# Tuning a nanobody against a pyridoxamine 5'-phosphate oxidase domain protein

The target is a bacterial pyridoxamine 5'-phosphate oxidase N-terminal domain-containing protein. Its site combines hydrophobic strand and helix surfaces with positively charged side chains.

Target sequence: MKEVLNFLKANKVFFLATAENGIPHVRPFGFVMDCDGKLAFCTSIQKNVCKQLAANPNVEISCVDAQCNTLRIRGKAVFATSEETQRKALEAMPSLSNLYSVGDGKFEIFYLDEPKAVCSTMSGETQVLEV

Starting nanobody: EVQLVESGGGLVQPGGSLRLSCAASGFEFYIYALSWVRQAPGKGLEWIGRIEFDGEASYNPSLESLVTISRDNSKNTLYLQMNSLRAEDTATYYCARSFFDGAGDDDIEDLDVWGQGTTVTVSS

Folding the sequences together gives this model.
């Protein structure tokens, strides 16, 4: 888990893909945390990504570092929104308080269940990472 | 410390042009999309436009013909060019950084870091 978490945090922005009736959707994400041993993220219930994950929880994440190594993560989104998980997210990234607050009815927290992570170099070498 | 600092505001005559700058520090500027937003006296915030990391810009349709947004990633600087200025363009102008909380193409983008603003006055 630490290696994957550190890769995502170091690169700041990563791309999260969802599927809707066989049609892919992808958008950038900028927050990740370790929430009780799980790789967790945040979004707003008002965003289309929330609706898509509620209908189909399958996710793939892609992130590229400065050396063009590519991290790919697959898993299933599980919403775990609570005052405690919202508070953990605000503590992990205080600037989120400009957008969200605990119990505001829109701040959603989800983690990946059954995560599988692979890192690849530009030359095509691959390594499976523990999540 | 993550910062955005606007400059270039001032007094300009109607019909004139002005170029605003936004200097960024404390974060990886080249990764982020950035926006310009303005607030006329006594009014709410009005979104002007946003520019992607690669220089592609999109604009508020009502302002599209009057403004141009550009960026120089080597200088960590965002720009707003305004032309044919009118009295109604008198406002405080802010730059702001996009936060990536899962907004897709059709979603409203959230702005998590703001500058303190620069004031533009269009008057004879």
């Amino acid at each position: 888990m630490k290696e994957v978490l550190n890769f995502l945090k170091a690169n700041k922005v990563f791309f999260l893909a969802t599927a809707e009736n066989g049609i892919p959707h992808v958008r950038p994400f900028g927050f990740v945390m370790d929430c009780d041993g799980k790789l967790a993220f945040c979004t707003s219930i008002q965003k289309n990504v929330c609706k898509q994950l509620a209908a189909n929880p399958n996710v793939e994440i892609s992130c590229v570092d400065a050396q063009c190594n590519t991290l790919r993560i697959r898993g299933k989104a599980v919403f775990a929104t609570s005052e405690e998980t919202q508070r953990k997210a605000l503590e992990a990234m205080p600037s989120l308080s400009n957008l969200y607050s605990v119990g505001d009815g829109k701040f959603e927290i989800f983690y990946l269940d059954e995560p599988k992570a692979v890192c690849s170099t530009m030359s095509g070498e691959t390594q499976v990472l523990e999540v | 410390e993550v910062q955005l600092v606007e400059s270039g505001g001032g007094l300009v005559q109607p019909g004139g042009s002005l170029r605003l700058s936004c200097a960024a520090s404390g974060f990886e500027f080249y990764i982020y999309a950035l926006s310009w937003v303005r607030q006329a006296p006594g009014k709410g915030l009005e979104w002007i436009g946003r520019i992607e990391f690669d220089g592609e810009a999109s604009y508020n349709p009502s302002l599209e013909s009057l403004v141009t947004i550009s960026r120089d990633n080597s200088k960590n600087t965002l720009y707003l060019q305004m032309n044919s200025l009118r009295a109604e363009d008198t406002a405080t102008y802010y730059c702001a950084r996009s936060f990536f909380d899962g907004a897709g193409d059709d979603d409203i983008e959230d702005l998590d870091v703001w500058g303190q603003g620069t004031t533009v006055t269009v008057s004879s």

Numbering runs sequentially along each chain, without an antibody scheme. The nanobody initially engages mostly through CDR3, with help from CDR1. All structures and outcomes here are computed predictions, never assay measurements. Each mutant is built from and compared with the incumbent, the best design so far.

## Ile31Ala/Phe53Tyr/Phe100Leu

What does one swap in each CDR do?

Predicted binding is far stronger, and this mutant becomes the incumbent. The pose shifts. Tyr53 packs against target Phe15 and Pro28, where phenylalanine had no steady contact, and Ala31 still meets target Val13. Leu100 keeps its predecessor's contacts with target Val13, Pro28 and Phe29 and its backbone hydrogen bond to Gly30, adding packing there. This comparison alone cannot divide the credit.

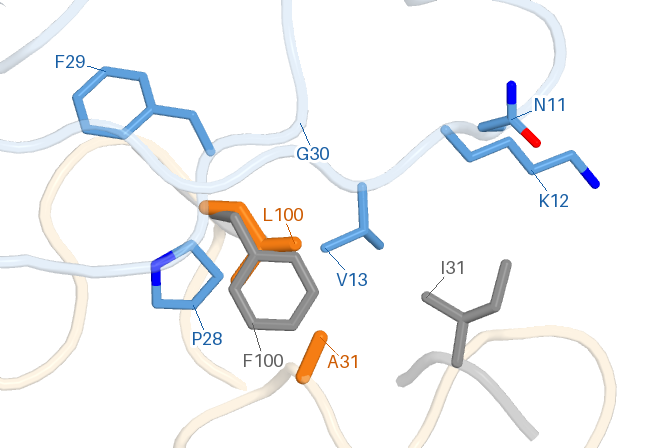
Phe100Leu and Ile31Ala, old side chains gray and new orange, with target Val13, Pro28, Phe29 and Gly30 in blue. Throughout, dashed lines are the polar contacts of just the one model drawn; only those that persist from model to model count as bonds in the text.

## Gly102Tyr

What happens when this CDR3 glycine gains a ring?

Predicted affinity falls sharply. Glycine only grazes the target, whereas tyrosine presses against target Lys47, and binder Leu100 loses its backbone bond to target Gly30. The added bulk probably displaces the loop.

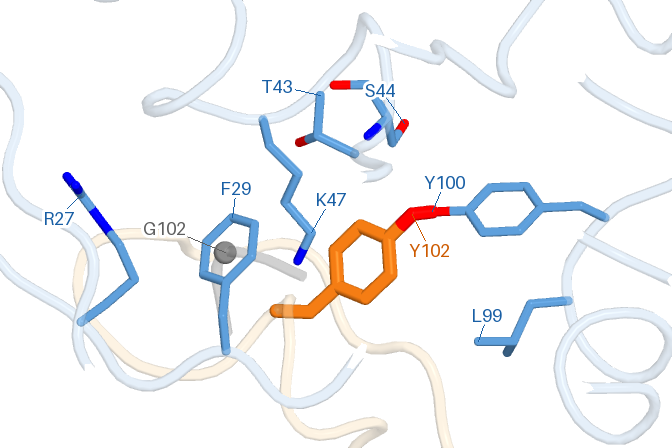
Gly102Tyr with target Arg27, Phe29 and Lys47.

## Asp101Thr

How does a neutral, polar residue fare at CDR3 position 101?

It ranks far lower. Threonine keeps the backbone hydrogen bond to target Thr43 but loses aspartate's salt bridge to target Lys47 and hydrogen bond to target Tyr100, suggesting that the carboxylate matters.

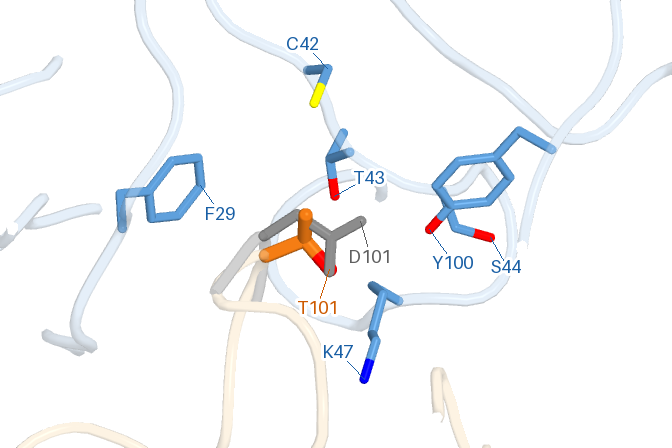
Asp101Thr with target Thr43, Lys47 and Tyr100.

## Asp101Met

What about a flexible hydrophobic side chain there?

The swap is computed to be strongly unfavorable. Methionine reaches target Phe31, Cys42 and Leu96, but this packing apparently cannot repay the lost polar bonds to Thr43, Lys47 and Tyr100.

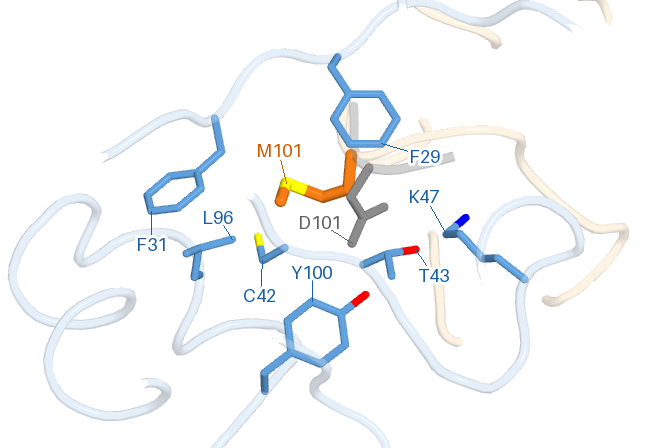
Asp101Met with target Phe31, Cys42 and Leu96.

## Leu100Phe

What follows from restoring phenylalanine at CDR3 position 100?

Predicted binding is far weaker. The mutant cannot be placed reliably, so its contacts are unknown. Leucine matters in this background, perhaps because it fits against target Pro28, Phe29 and Gly30 better than a rigid ring.

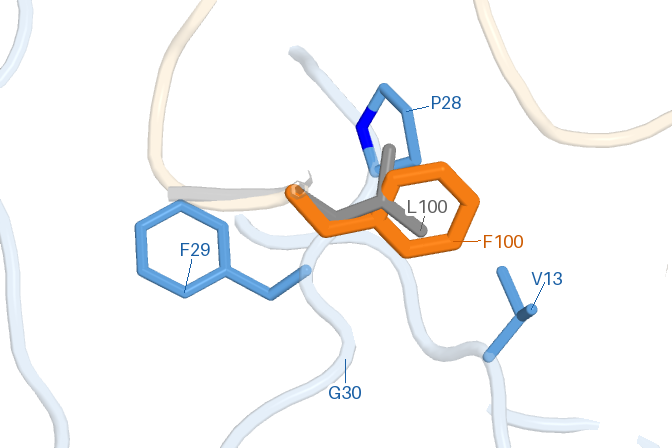
Leu100Phe with target Val13, Pro28, Phe29 and Gly30.

## Tyr53Ile/Leu100Phe/Asp101Asn

How does that phenylalanine fare alongside a CDR2 isoleucine and a CDR3 amide?

The mutant ranks far worse, with no dependable pose. It removes the ring that meets target Phe15 and the charge paired with target Lys47, though Leu100Phe alone could explain a large drop.

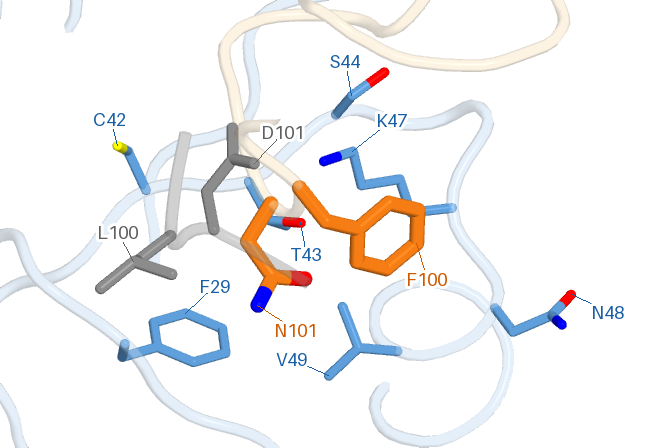
Asp101Asn and Leu100Phe, laid onto the earlier pose, with target Phe29, Thr43 and Lys47.

## Asp101Trp

What does the largest side chain do at binder position 101?

Predicted affinity falls steeply, and the binding geometry is uncertain. Tryptophan cannot form aspartate's salt bridge and may crowd target Cys42 and Thr43.

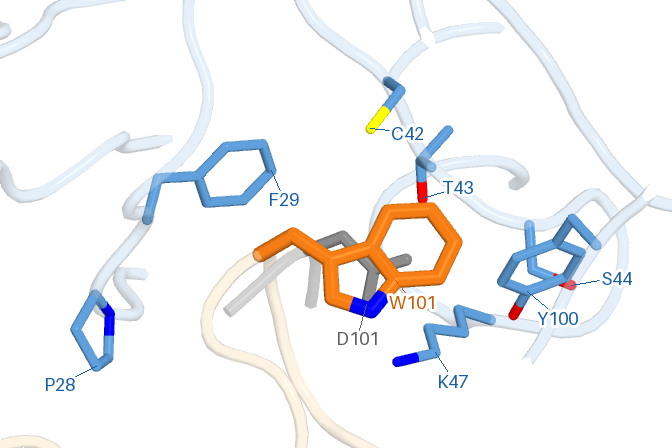
Asp101Trp with target Cys42, Thr43 and Lys47.

## Ala103Glu

What comes of adding another acid to CDR3?

Predicted affinity rises, making this the incumbent. Alanine only brushes target Arg27 and Lys47. The longer glutamate lies against Arg27 and forms a salt bridge with it, the likely source of the gain.

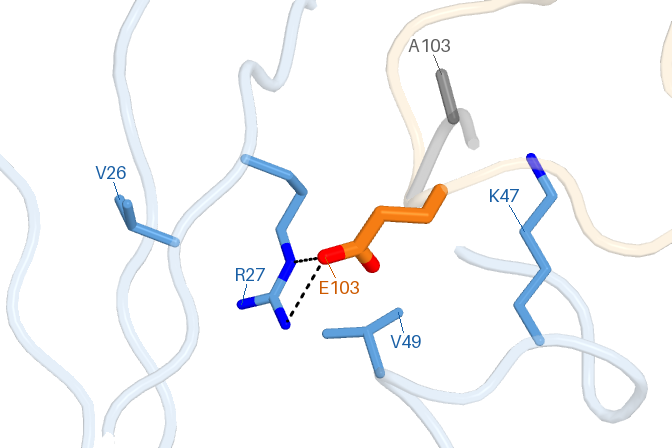
Ala103Glu with target Arg27 and Lys47.

## Tyr53Val/Asp101Tyr/Asp112Ile

What if CDR2 loses a ring while two CDR3 acids become uncharged?

The combination ranks far lower and yields no trustworthy pose. In the incumbent, these positions meet target Phe15, Lys47 and Leu99, respectively. Earlier mutants make the loss of binder Asp101 a plausible cause, but it is not isolated here.

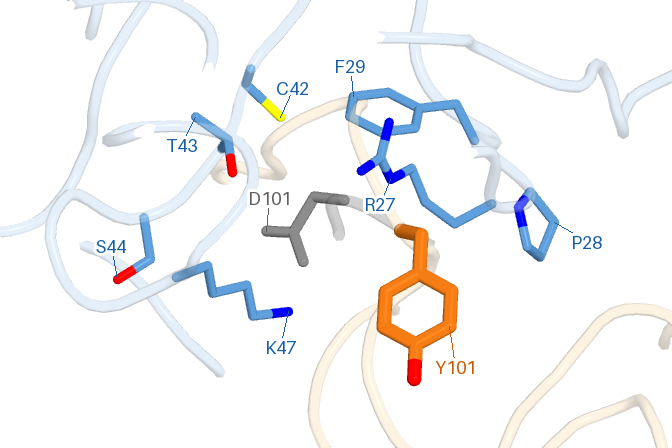
Asp101Tyr, laid onto the earlier pose, with target Cys42, Thr43 and Lys47.

## Tyr53Val

How does the CDR2 swap fare alone?

Predicted binding is weaker. Valine appears too short to reach target Phe15 and Pro28, where tyrosine's ring rests, and makes no lasting contact. Binder Glu28 also loses its salt bridge to target Lys12.

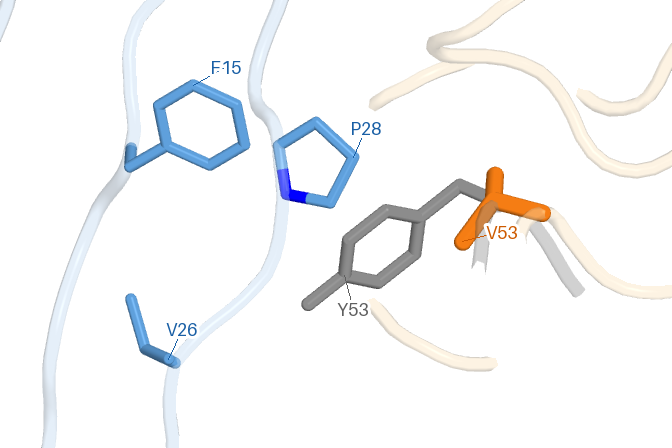
Tyr53Val with target Phe15, Val26 and Pro28.

## Leu100Phe/Asp101Gly/Ala103Glu site to Leu (Glu103Leu)

What do three closely spaced CDR3 swaps do together?

They are computed to be highly unfavorable. No reliable pose emerges, but the acids that pair with target Lys47 and Arg27 are both gone, and Leu100Phe is already costly alone.

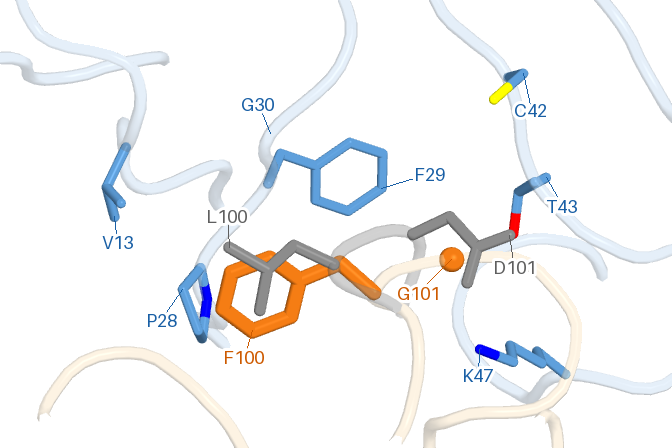
Asp101Gly and Leu100Phe, laid onto the earlier pose, with target Phe29, Gly30 and Lys47.

## Asp105Ile

What happens when this CDR3 acid turns hydrophobic?

The mutant ranks higher and takes over as incumbent. Aspartate has no steady target partner, while isoleucine rests against target Gln46, plausibly covering the nonpolar part of its side chain. Binder Ala31 and Asp101 also gain packing against target Pro28 and Lys47, respectively.

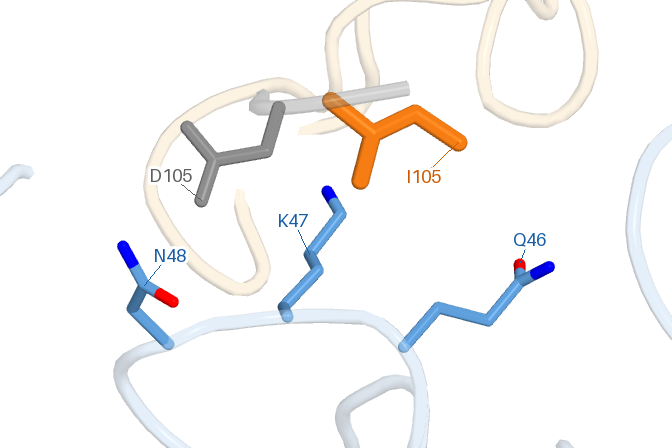
Asp105Ile with target Gln46, Lys47 and Asn48.

## Glu56Asp

What is the effect of shortening a CDR2 acid?

Predicted affinity is essentially unchanged, and the incumbent stays. The charge is preserved, and neither residue engages the target steadily.

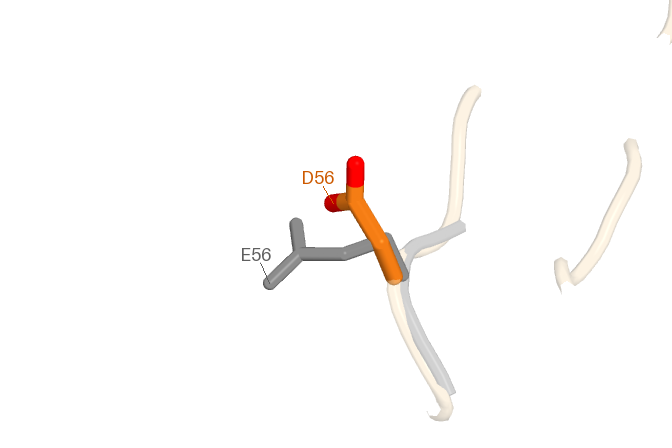
Glu56Asp, with no target residue near enough to draw.

## Asp106Pro

How does proline fare at CDR3 position 106?

It ranks far worse. Neither residue holds a target contact, so the effect seems indirect, perhaps through proline's restricted backbone reshaping the loop. Elsewhere, binder Glu28 loses its salt bridge to target Lys12, and binder Ala31 and Tyr53 lose packing against target Pro28 and Phe15, respectively.

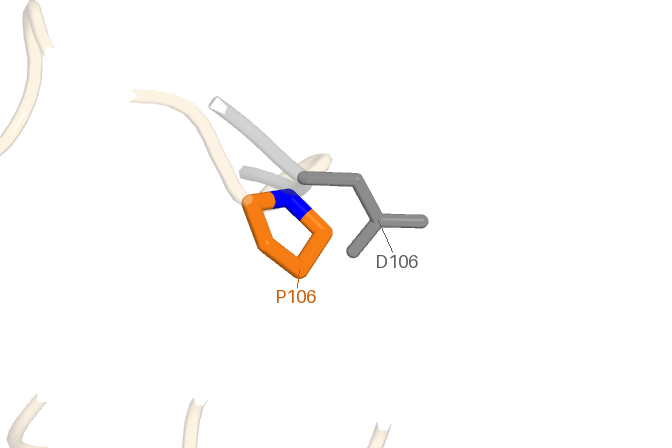
Asp106Pro, with no target residue within drawing range.

## Glu28Asp/Tyr30Arg/Leu100Asp

What results from a shorter acid and an arginine in CDR1, plus a new CDR3 acid?

Predicted binding is much weaker, and the pose is unresolved. In the incumbent, Glu28 pairs with target Lys12 and Tyr30 skims target Val13. Putting a charge into leucine's hydrophobic setting is a likely penalty, though the swaps cannot be separated.

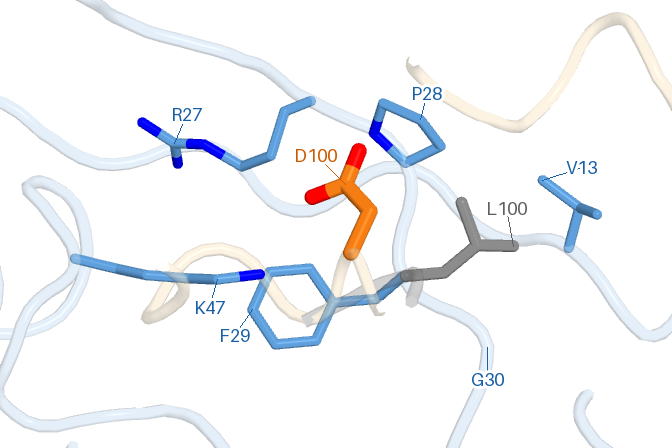
Leu100Asp, laid onto the earlier pose, with target Pro28, Phe29 and Gly30.

## Glu28Pro/Ala31Val/Glu103Gly

What about proline and valine in CDR1, with glycine in CDR3?

The mutant ranks lower. Val31 keeps alanine's contacts with target Val13 and Pro28, but the other swaps remove salt bridges to target Lys12 and Arg27. A backbone hydrogen bond to target Lys47 moves from binder Gly102 to Gly103. A new bridge between binder Glu109 and target Lys106 apparently does not compensate.

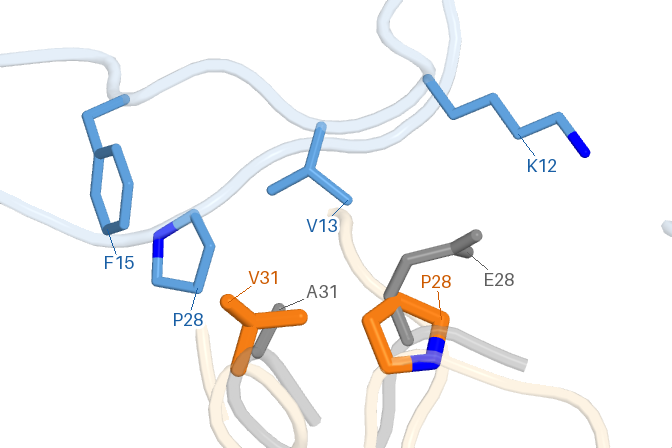
Ala31Val and Glu28Pro with target Lys12, Val13 and Pro28.

## Glu28Pro

What does the CDR1 proline do by itself?

It ranks about level, leaving the incumbent in place. Proline keeps contact with target Val13 but loses Lys12, so that salt bridge seems dispensable. The previous drop therefore probably involves Glu103Gly, Ala31Val or the combination.

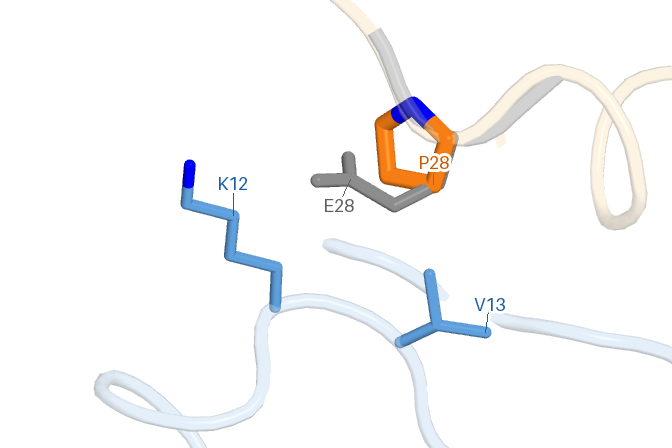
Glu28Pro with target Lys12 and Val13.

## What this target wants

The best design carries Ile31Ala/Phe53Tyr/Phe100Leu/Ala103Glu/Asp105Ile. It ranks far above the start, with a confidently predicted interface.

Final nanobody: EVQLVESGGGLVQPGGSLRLSCAASGFEFYAYALSWVRQAPGKGLEWIGRIEYDGEASYNPSLESLVTISRDNSKNTLYLQMNSLRAEDTATYYCARSFLDGEGIDDIEDLDVWGQGTTVTVSS

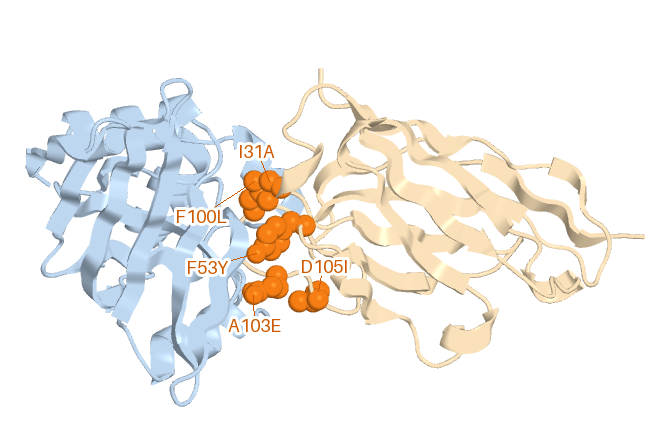
The final complex, target pale blue and binder pale orange, with side chains changed from the start as orange spheres.

The predictions favor a CDR3 that combines hydrophobic packing with well-placed acids. Binder Phe99, never varied, sits against target Phe31, Met93, Leu96 and Leu99. Position 100 favors leucine along target residues 28 to 30, and Asp101 links to target Thr43, Lys47 and Tyr100, outranking every replacement tried. Position 102 favors glycine over tyrosine.

Around this core, the predictions favor glutamate at 103 for target Arg27, hydrophobic isoleucine at 105 for target Gln46, and tyrosine's ring at 53 for target Phe15 and Pro28. Binder positions 28 and 56 tolerate the single swaps tried. The changes to avoid are removing the carboxylate at 101, placing rings at 100 or 102, shrinking 53, and putting proline at 106, even though that position has no steady contact with the target.